The target is a bacterial endonuclease.

Target sequence: MKDTDVVRAAEFIGAELPREAWPHWNQGWPRESEAALLDAIFSSRAAYGTPKTGVRAVVDRWRTHRSVAAGEHLDSLSALAAFTDRGDELATILGNRQRVPGNYFTKAEGAARAAKALADAGCRCGADVEDTEGLRSAVVSVPGLGPRTFETLVFLSGKLTATSIDLLARFATEASSSEELLSSTDAAELLVAVAEHLDVDVPTLTHAAWRYQRTAEQPRRSKKSTTPPAADPLAETA

Starting minibinder: MKKLKRLLNKIRFMMDMYEDDDGIIKLRFKDGTEIEVTFEQFEEMVDKGGFVSDKFEVEKDDDGSITITMDVKDLKRLR

Predicted structure:
């Protein structure tokens, strides 16, 4: 690892990832599968929001409802699964009635159904969350939930899908101005060295990098037909 | 331009909204004029070469909206 690669990547991060926009938590919700699942579902097609108005508020209301003992974690998907077909009641508990994409039901009902599908596939807690086709199919089987929700769940559980590994390699390649795509090993080593250089935790930097690259590579949603010419705001300035 | 593509990526990172592409961006000019555009419209302006500069001030306001401050001279006339 060359020091110049580390410095270039640190400069890229300072310029392109404003610190105020970084995720406020390290790598999500390790060992708290209930929180990770809620986060993955409620952050879909919605602003993440503030601690009082967004996804963290949903998780906080669930934590209050669960009233787990000190030292215990929100780590039993059965607790959410129990609300299958009781999504209205769960939405009241969570204080959020947003609906899944496609308007099939509330995100609360989606979370309950996803928790049940995961449990039926052998995933009952965060330790069971893995990048497997079985678990991916379980999440995607819920109407309105897609592969992106599964990828988020795995990342927020402290693990990496192949997609996330590849995203981080592309991030590291861009940030260091490498001529060739870095291997996943070299990318991980670069991110560790950059985190040390910036005096931040590796999970904190990794989360910001992952979110940056994921949003940068997101396909644009467009209408299925040719987009008609919109009013061009540049024409108004002439 | 690679620098304007990076600007788009930075704005997307700050917006933190994947599938809500009709999020509103405020274009604020130094003469005090403001125009609101969607992110999709802003991206089209970039793709059409509508800017002669890539040094914009980008801010996330307290209400979560994105404001881009620029000089009118940074716009290229598209006709």
């Amino acid at each position: 690892m060359k020091d110049t690669d580390v410095v270039r990547a640190a400069e890229f991060i300072g310029a392109e990832l404003p610190r105020e926009a970084w995720p406020h938590w390290n790598q999500g919700w390790p060992r708290e599968s209930e929180a990770a699942l809620l986060d993955a579902i409620f952050s879909s097609r919605a602003a993440y929001g503030t601690p009082k108005t967004g996804v963290r508020a949903v998780v906080d209301r669930w934590r209050t409802h669960r009233s787990v003992a000190a030292g215990e974690h929100l780590d039993s998907l059965s607790a959410l699964a129990a609300f299958t077909d009781r999504g209205d009641e769960l939405a009241t508990i969570l204080g959020n009635r947003q609906r899944v994409p496609g308007n099939y039901f509330t995100k609360a009902e989606g979370a309950a159904r996803a928790a049940k599908a995961l449990a039926d596939a052998g995933c009952r807690c965060g330790a069971d969350v893995e990048d497997t086709e079985g678990l991916r199919s379980a999440v995607v089987s819920v109407p309105g939930l897609g592969p992106r929700t599964f990828e988020t769940l795995v990342f927020l559980s402290g693990k990496l899908t192949a997609t996330s590994i590849d995203l981080l390699a592309r991030f590291a390649t861009e940030a260091s101005s490498s001529e060739e795509l870095l291997s996943s090993t070299d990318a991980a080593e670069l991110l560790v060295a950059v985190a040390e250089h910036l005096d931040v935790d590796v999970p904190t930097l990794t989360h910001a990098a992952w979110r940056y690259q994921r949003t940068a590579e997101q396909p644009r949603r467009s209408k299925k037909s040719t987009t008609p010419p919109a009013a061009d705001p540049l024409a108004e300035t002439a | 331009m690679k620098k304007l593509k990076r600007l788009l990526n930075k704005i997307r990172f700050m917006m933190d909204m994947y599938e809500d592409d009709d999020g509103i961006i405020k274009l604020r000019f130094k003469d005090g004029t403001e125009i609101e555009v969607t992110f999709e419209q802003f991206e089209e302006m970039v793709d059409k070469g509508g800017f002669v500069s890539d040094k914009f001030e980008v801010e996330k306001d307290d209400d979560g909206s994105i404001t881009i401050t620029m000089d009118v001279k940074d716009l290229k006339r598209l006709r």

Every structure and outcome here came from a prediction model, and no binding was measured.

## Variant 1: M17I

Swapping the binder's Met17 for isoleucine left predicted binding unchanged. This loop residue only grazed the target's Gln218 before and after, so its shape probably mattered little. Small gains elsewhere, including a contact from the binder's Met14 to the target's Ala21, did not earn the swap a place in the template, the best design so far.

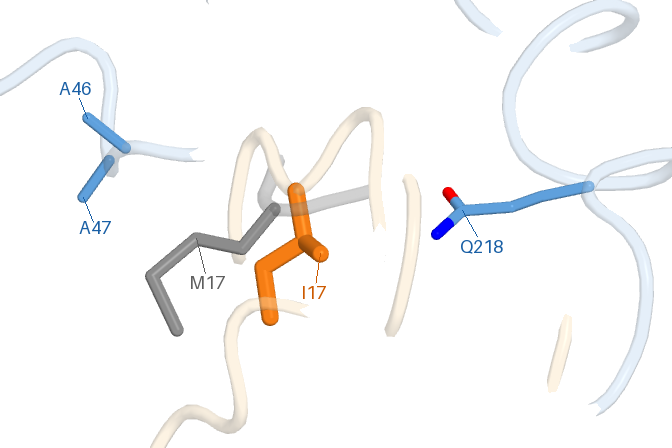
M17I near target Ala46, Ala47 and Gln218, with the old side chain gray, the new one orange and target residues blue. Only one of the repeated predictions is pictured each time, with dashes for its possible hydrogen bonds; only those that persist from model to model count as bonds in the text.

## Variant 2: D16G and F39Y

Together, D16G and F39Y were predicted to be neutral, and neither was kept. The binder's loop residue Asp16 had formed a salt bridge with the target's Arg211, whereas glycine merely brushed target Ala46, Ala47 and Tyr48. Position 39, in the binder's second helix, made no lasting contact as either residue. The salt bridge appeared dispensable here.

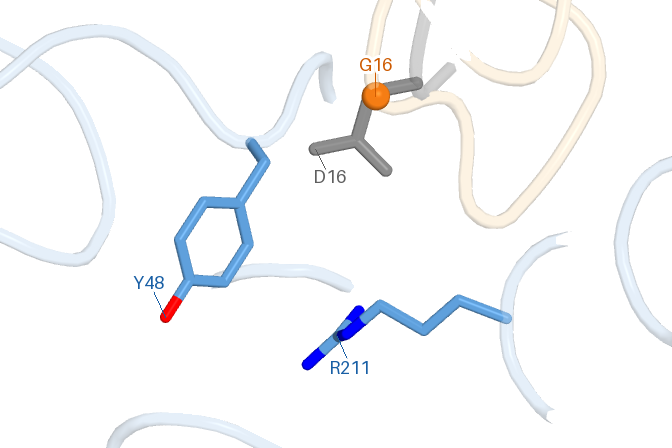
D16G with target Tyr48 and Arg211.

## Variant 3: R12H and Y18G

The variant carrying R12H and Y18G was a poorer predicted binder and was dropped. In the template, Arg12 of the first helix lay against the target's Thr215, while the loop residue Tyr18 skimmed target Arg148 and Gln218. The variant could not be placed reliably. A shorter side chain at 12 or a floppier loop at 18 could have been responsible.

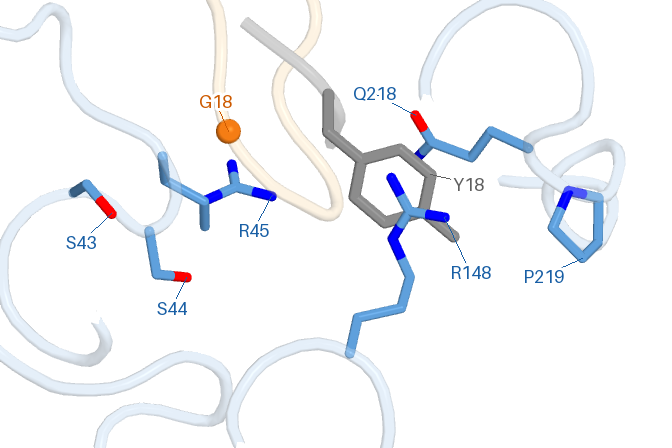
Y18G with target Ser43, Ser44, Arg45, Arg148, Gln218 and Pro219.

## Variant 4: M14Y and E40F

With M14Y and E40F, predicted binding was greatly reduced, so the template stayed. The binder's Met14, in the first helix, had rested on the target's Pro18, while Glu40 in the second helix had no consistent partner. No trustworthy pose emerged. A rigid ring may fit beside Pro18 less easily than flexible methionine, though E40F could also have contributed.

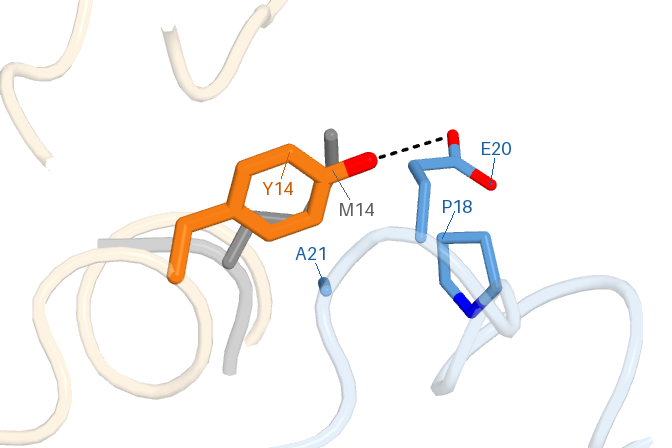
M14Y with target Pro18, Glu20 and Ala21.

## Variant 5: M14P and R79L

Combining M14P with R79L was predicted to be strongly deleterious. The binder's terminal Arg79 had made no stable target contact, so suspicion fell again on position 14. Proline lacks a backbone amide hydrogen and could have distorted the helix facing the target's Pro18. That remained an inference, since the pose was uncertain and the swaps came together. Both were discarded.

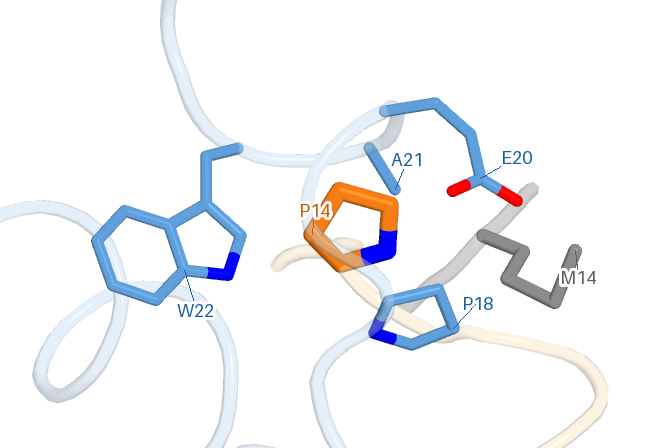
M14P laid onto the template's pose, with target Pro18, Glu20, Ala21 and Trp22.

## Variant 6: R6Y and M17L

Predicted binding was much weaker after R6Y and M17L, and the pair was set aside. Arg6, in the binder's first helix, had lain against target Phe12 and Glu16 and formed a salt bridge with target Glu174. The binder's Met17 had been peripheral. The variant gave no dependable pose in which to examine either swap.

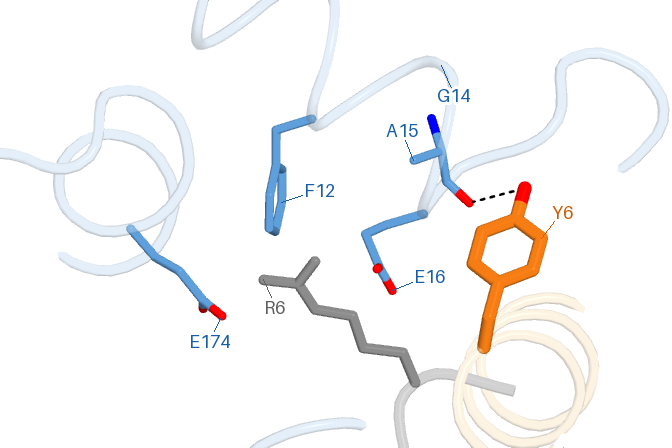
R6Y with target Phe12, Ala15, Glu16 and Glu174.

## Variant 7: E19W

E19W produced no appreciable change in predicted binding and was not adopted. The binder's loop residue Glu19 gave up a salt bridge with the target's Arg45, and tryptophan settled against target Arg148, Gln218 and Pro219 instead. The binder's Asp16 also reached target Tyr48. The new packing may simply have offset the lost charge pair.

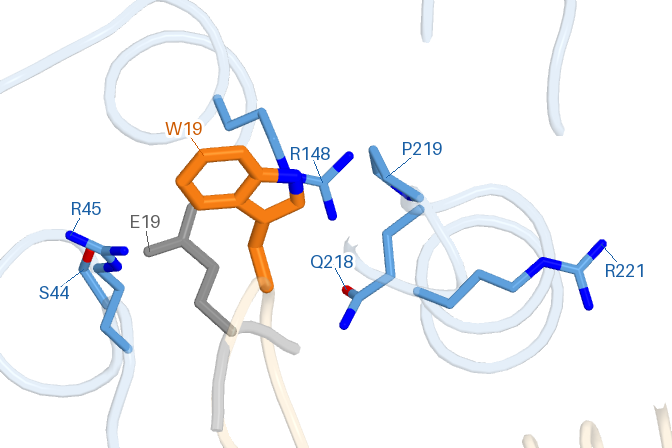
E19W with target Arg45, Arg148, Gln218 and Pro219.

## Variant 8: M17L

On its own, M17L was predicted to be neutral, leaving the template in place. Leucine lightly touched the target's Thr215 and Gln218, and the backbone of the binder's Glu19 gained a hydrogen bond to Gln218. This pointed to R6Y as the likelier problem in variant 6, perhaps because a bulky ring fitted poorly beside target Phe12 and Glu16.

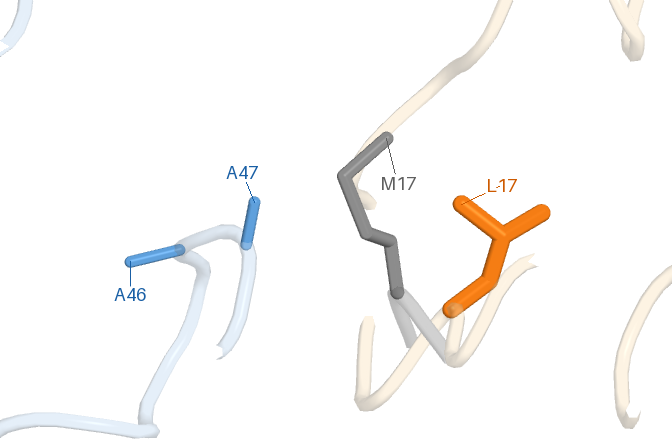
M17L with target Ala46 and Ala47.

## Variant 9: F13Y

F13Y made a far poorer predicted binder and was rejected. Phe13, in the binder's first helix, had nestled among the target's Leu17, Pro18, Ala21, Trp22, Ala208, Arg211 and Tyr212. With tyrosine, the model found no convincing placement. The only addition was a hydroxyl group, which suggested a snug, largely nonpolar pocket with no room or hydrogen-bond partner for it.

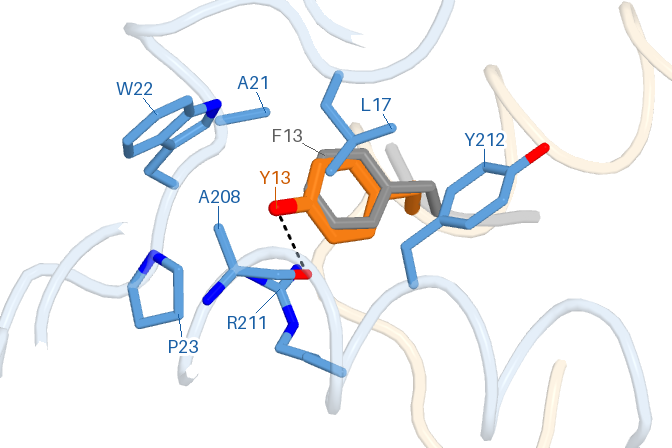
F13Y with target Leu17, Ala21, Trp22, Ala208, Arg211 and Tyr212.

## Variant 10: R6L and M45Y

R6L and M45Y improved predicted binding, and this variant became the template. The binder's Leu6 kept the contacts with target Phe12 and Glu16 but lost the salt bridge to Glu174. In the second helix, Tyr45 touched target Leu234, where methionine had also reached Pro233.

Elsewhere, the binder's Leu27 and Phe29 met target Leu234 and Thr237, respectively, and the backbone of its Phe13 hydrogen-bonded to target Arg211. Leucine favors helices and plausibly suited the nonpolar face of Phe12, but neither swap could be credited alone.

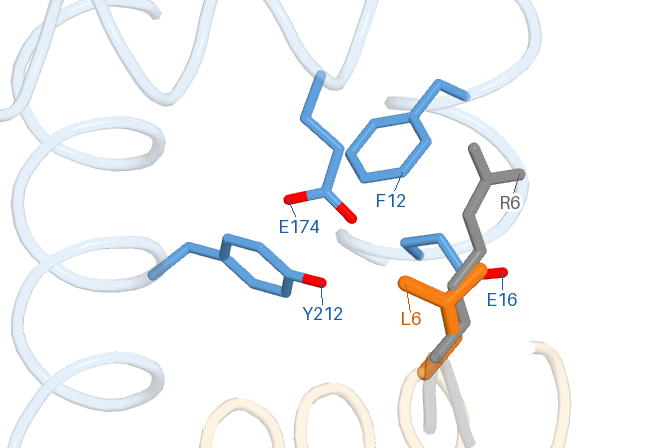
R6L with target Phe12, Glu16, Glu174 and Tyr212.

## Variant 11: F51Y

Predicted binding was reduced by F51Y, so phenylalanine stayed. The binder's loop residue Phe51 had just reached the target's Leu234, and tyrosine lost that touch. Other contacts went too: binder Phe29 with target Thr237, binder Phe39 with target Arg220, and the Phe13 backbone bond to target Arg211. The hydroxyl may have disturbed the packing that positioned these residues.

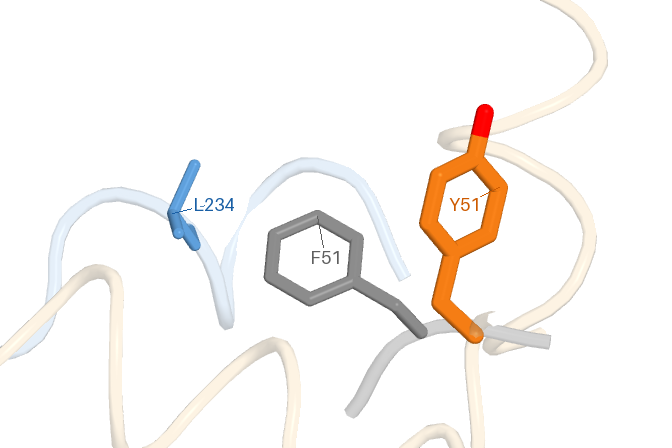
F51Y with target Leu234.

## Variant 12: L6I and F13W

The pairing of L6I and F13W was predicted to be highly deleterious and went no further. Without a credible pose, the new contacts could not be read. Tryptophan was probably too large for the pocket around target Trp22 and Tyr212, in keeping with the tyrosine result. Isoleucine, less comfortable in helices than leucine, may have added a cost beside target Phe12.

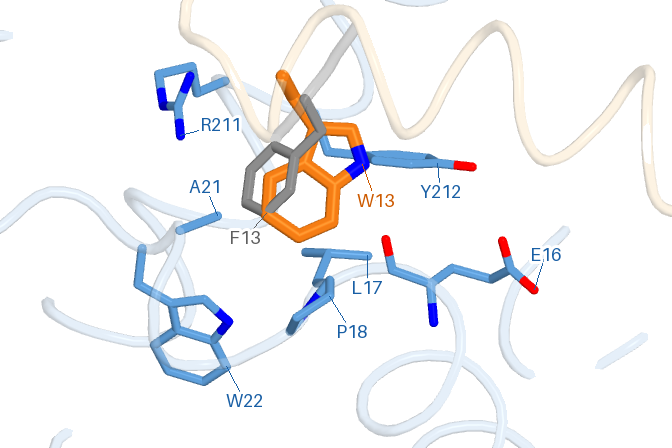
F13W laid onto the template's pose, with target Leu17, Pro18, Ala21, Trp22, Arg211 and Tyr212.

## Variant 13: D20K and E40S

D20K with E40S gave a better predicted binder, which became the new template. Both binder positions were marginal: the loop residue 20 went from grazing target Arg221 to grazing Ala47, and the helical residue 40 stayed near target Lys223 while also brushing Ser222. These contacts did not explain the gain.

The pose shifted, however. The binder's Asp16 gained a salt bridge to target Arg220 and a contact with Thr215. Its Arg12 met target Pro219 and escaped the like charge of Arg220, which may have helped. Hydrogen bonds from binder Arg12 to target Thr215 and from binder Phe13 to target Arg211 were lost.

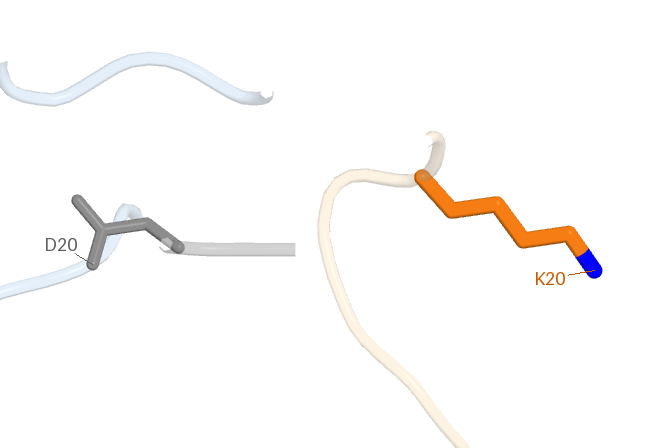
D20K with the previous binder laid onto the variant's pose and no target residue close enough to draw.

## Variant 14: F13T and V37I

F13T and V37I together made predicted binding far weaker, and neither was retained. Val37, on the binder's second strand, had touched the target's Leu234. The variant's pose was unresolved, so isoleucine's effect was unknown. Small, polar threonine would probably have left much of the Phe13 pocket empty, making it the likelier cause.

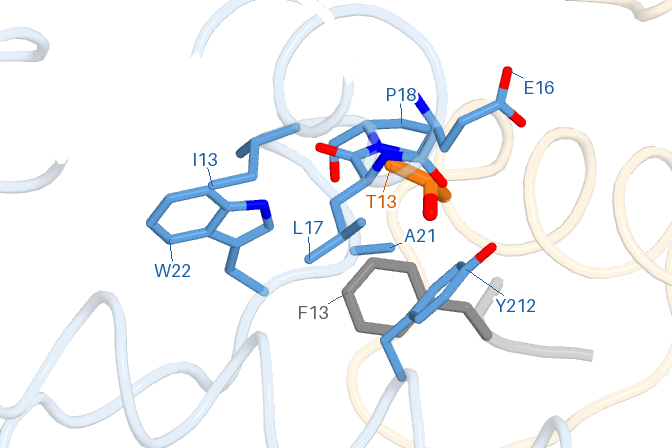
F13T laid onto the template's pose, with target Leu17, Pro18, Ala21, Trp22 and Tyr212.

## Variant 15: E19Q

Predicted binding was essentially unchanged with E19Q, and the template stood. By now the binder's Glu19 lay against target Gly49 and Thr50, with a salt bridge to Arg56. Glutamine instead met target Ile165 in a different pose. As with tryptophan, losing the charge carried no clear penalty, although the altered pose made the comparison less certain.

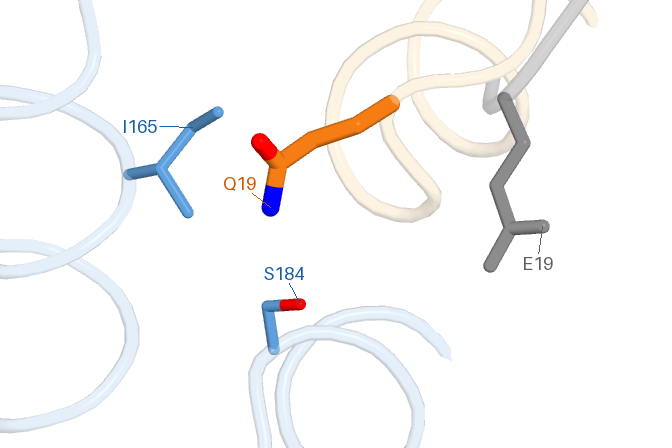
E19Q with the template laid onto the variant's pose, showing target Ile165 and Ser184.

## Variant 16: F29A

F29A sharply reduced predicted binding and was not kept. Phe29, on the binder's first strand, had leaned on the target's Thr237. Alanine made no persistent contact, and the binder adopted another pose. Such a large effect suggested that the ring might also have supported the binder's own fold.

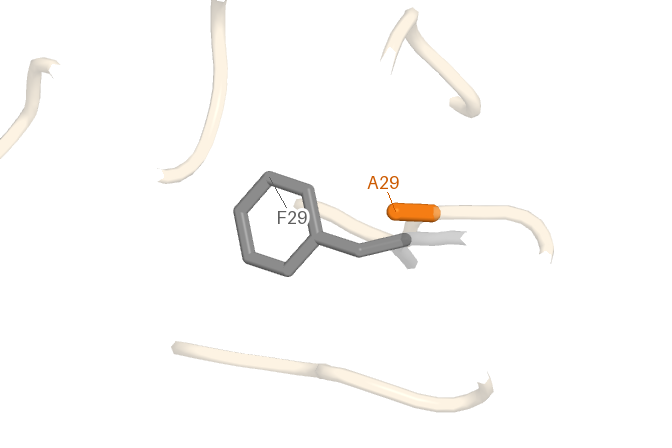
F29A with the template laid onto the variant's pose and no target residue close enough to draw.

## Variant 17: R12L

R12L was predicted to be beneficial and was carried forward. In the first helix, leucine kept arginine's contact with the target's Thr215 but not with Pro219. The pose shifted, restoring the binder's Phe13 backbone bond to target Arg211. Binder Tyr18 met target Trp25, and binder Met17 moved from target Pro23 to Ala47, while binder Asp16 left target Thr215 and Arg220. An uncharged, helix-friendly side chain plausibly suited this arginine-rich part of the target.

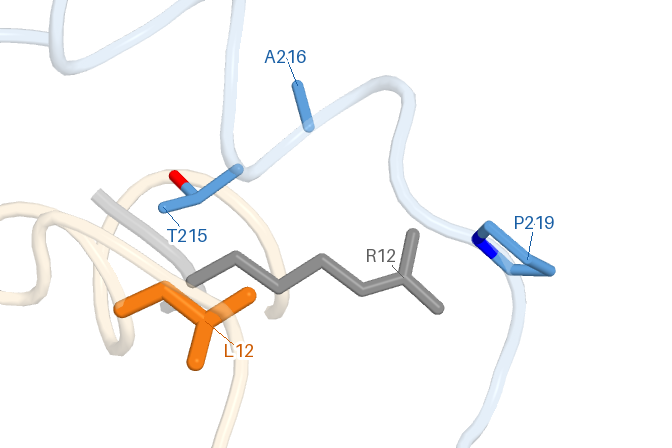
R12L with target Thr215, Ala216 and Pro219.

## What the predictions favor

The best design carried R6L, R12L, D20K, E40S and M45Y. It was a far better predicted binder than the starting design, with a confidently modelled interface.

Final sequence: MKKLKLLLNKILFMMDMYEKDDGIIKLRFKDGTEIEVTFSQFEEYVDKGGFVSDKFEVEKDDDGSITITMDVKDLKRLR

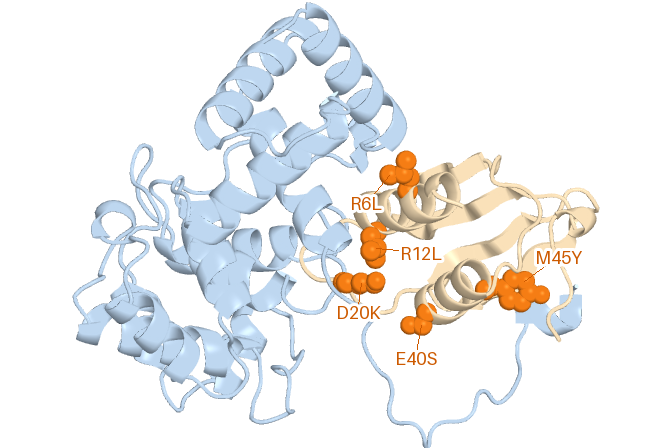
The final complex, with the target pale blue, the binder pale orange and side chains that differ from the start as orange spheres.

The predictions favored a first helix anchored by Phe13 in the target pocket around Leu17, Trp22 and Tyr212. Flanking it, the binder's Leu6 met target Phe12, Leu12 met target Thr215, and Met14 met target Pro18. A second, mostly hydrophobic patch, including binder Leu27, Phe29, Val37, Tyr45 and Leu75, covered target Pro233, Leu234 and Thr237.

In the final pose, the binder's Tyr18 sat among target Trp25, His207 and Trp210, and its Asp16, Glu19 and Asp21 paired with target Arg211, Arg214 and Arg221, respectively. These loop contacts varied between poses, and earlier swaps at 16, 17 and 19 were tolerated, so they were less certain requirements.

The predictions argued most clearly against replacing the binder's Phe13, shrinking Phe29 or adding a hydroxyl to Phe51. Paired swaps also cautioned against tyrosine at 6, tyrosine or proline at 14, and histidine at 12 combined with glycine at 18.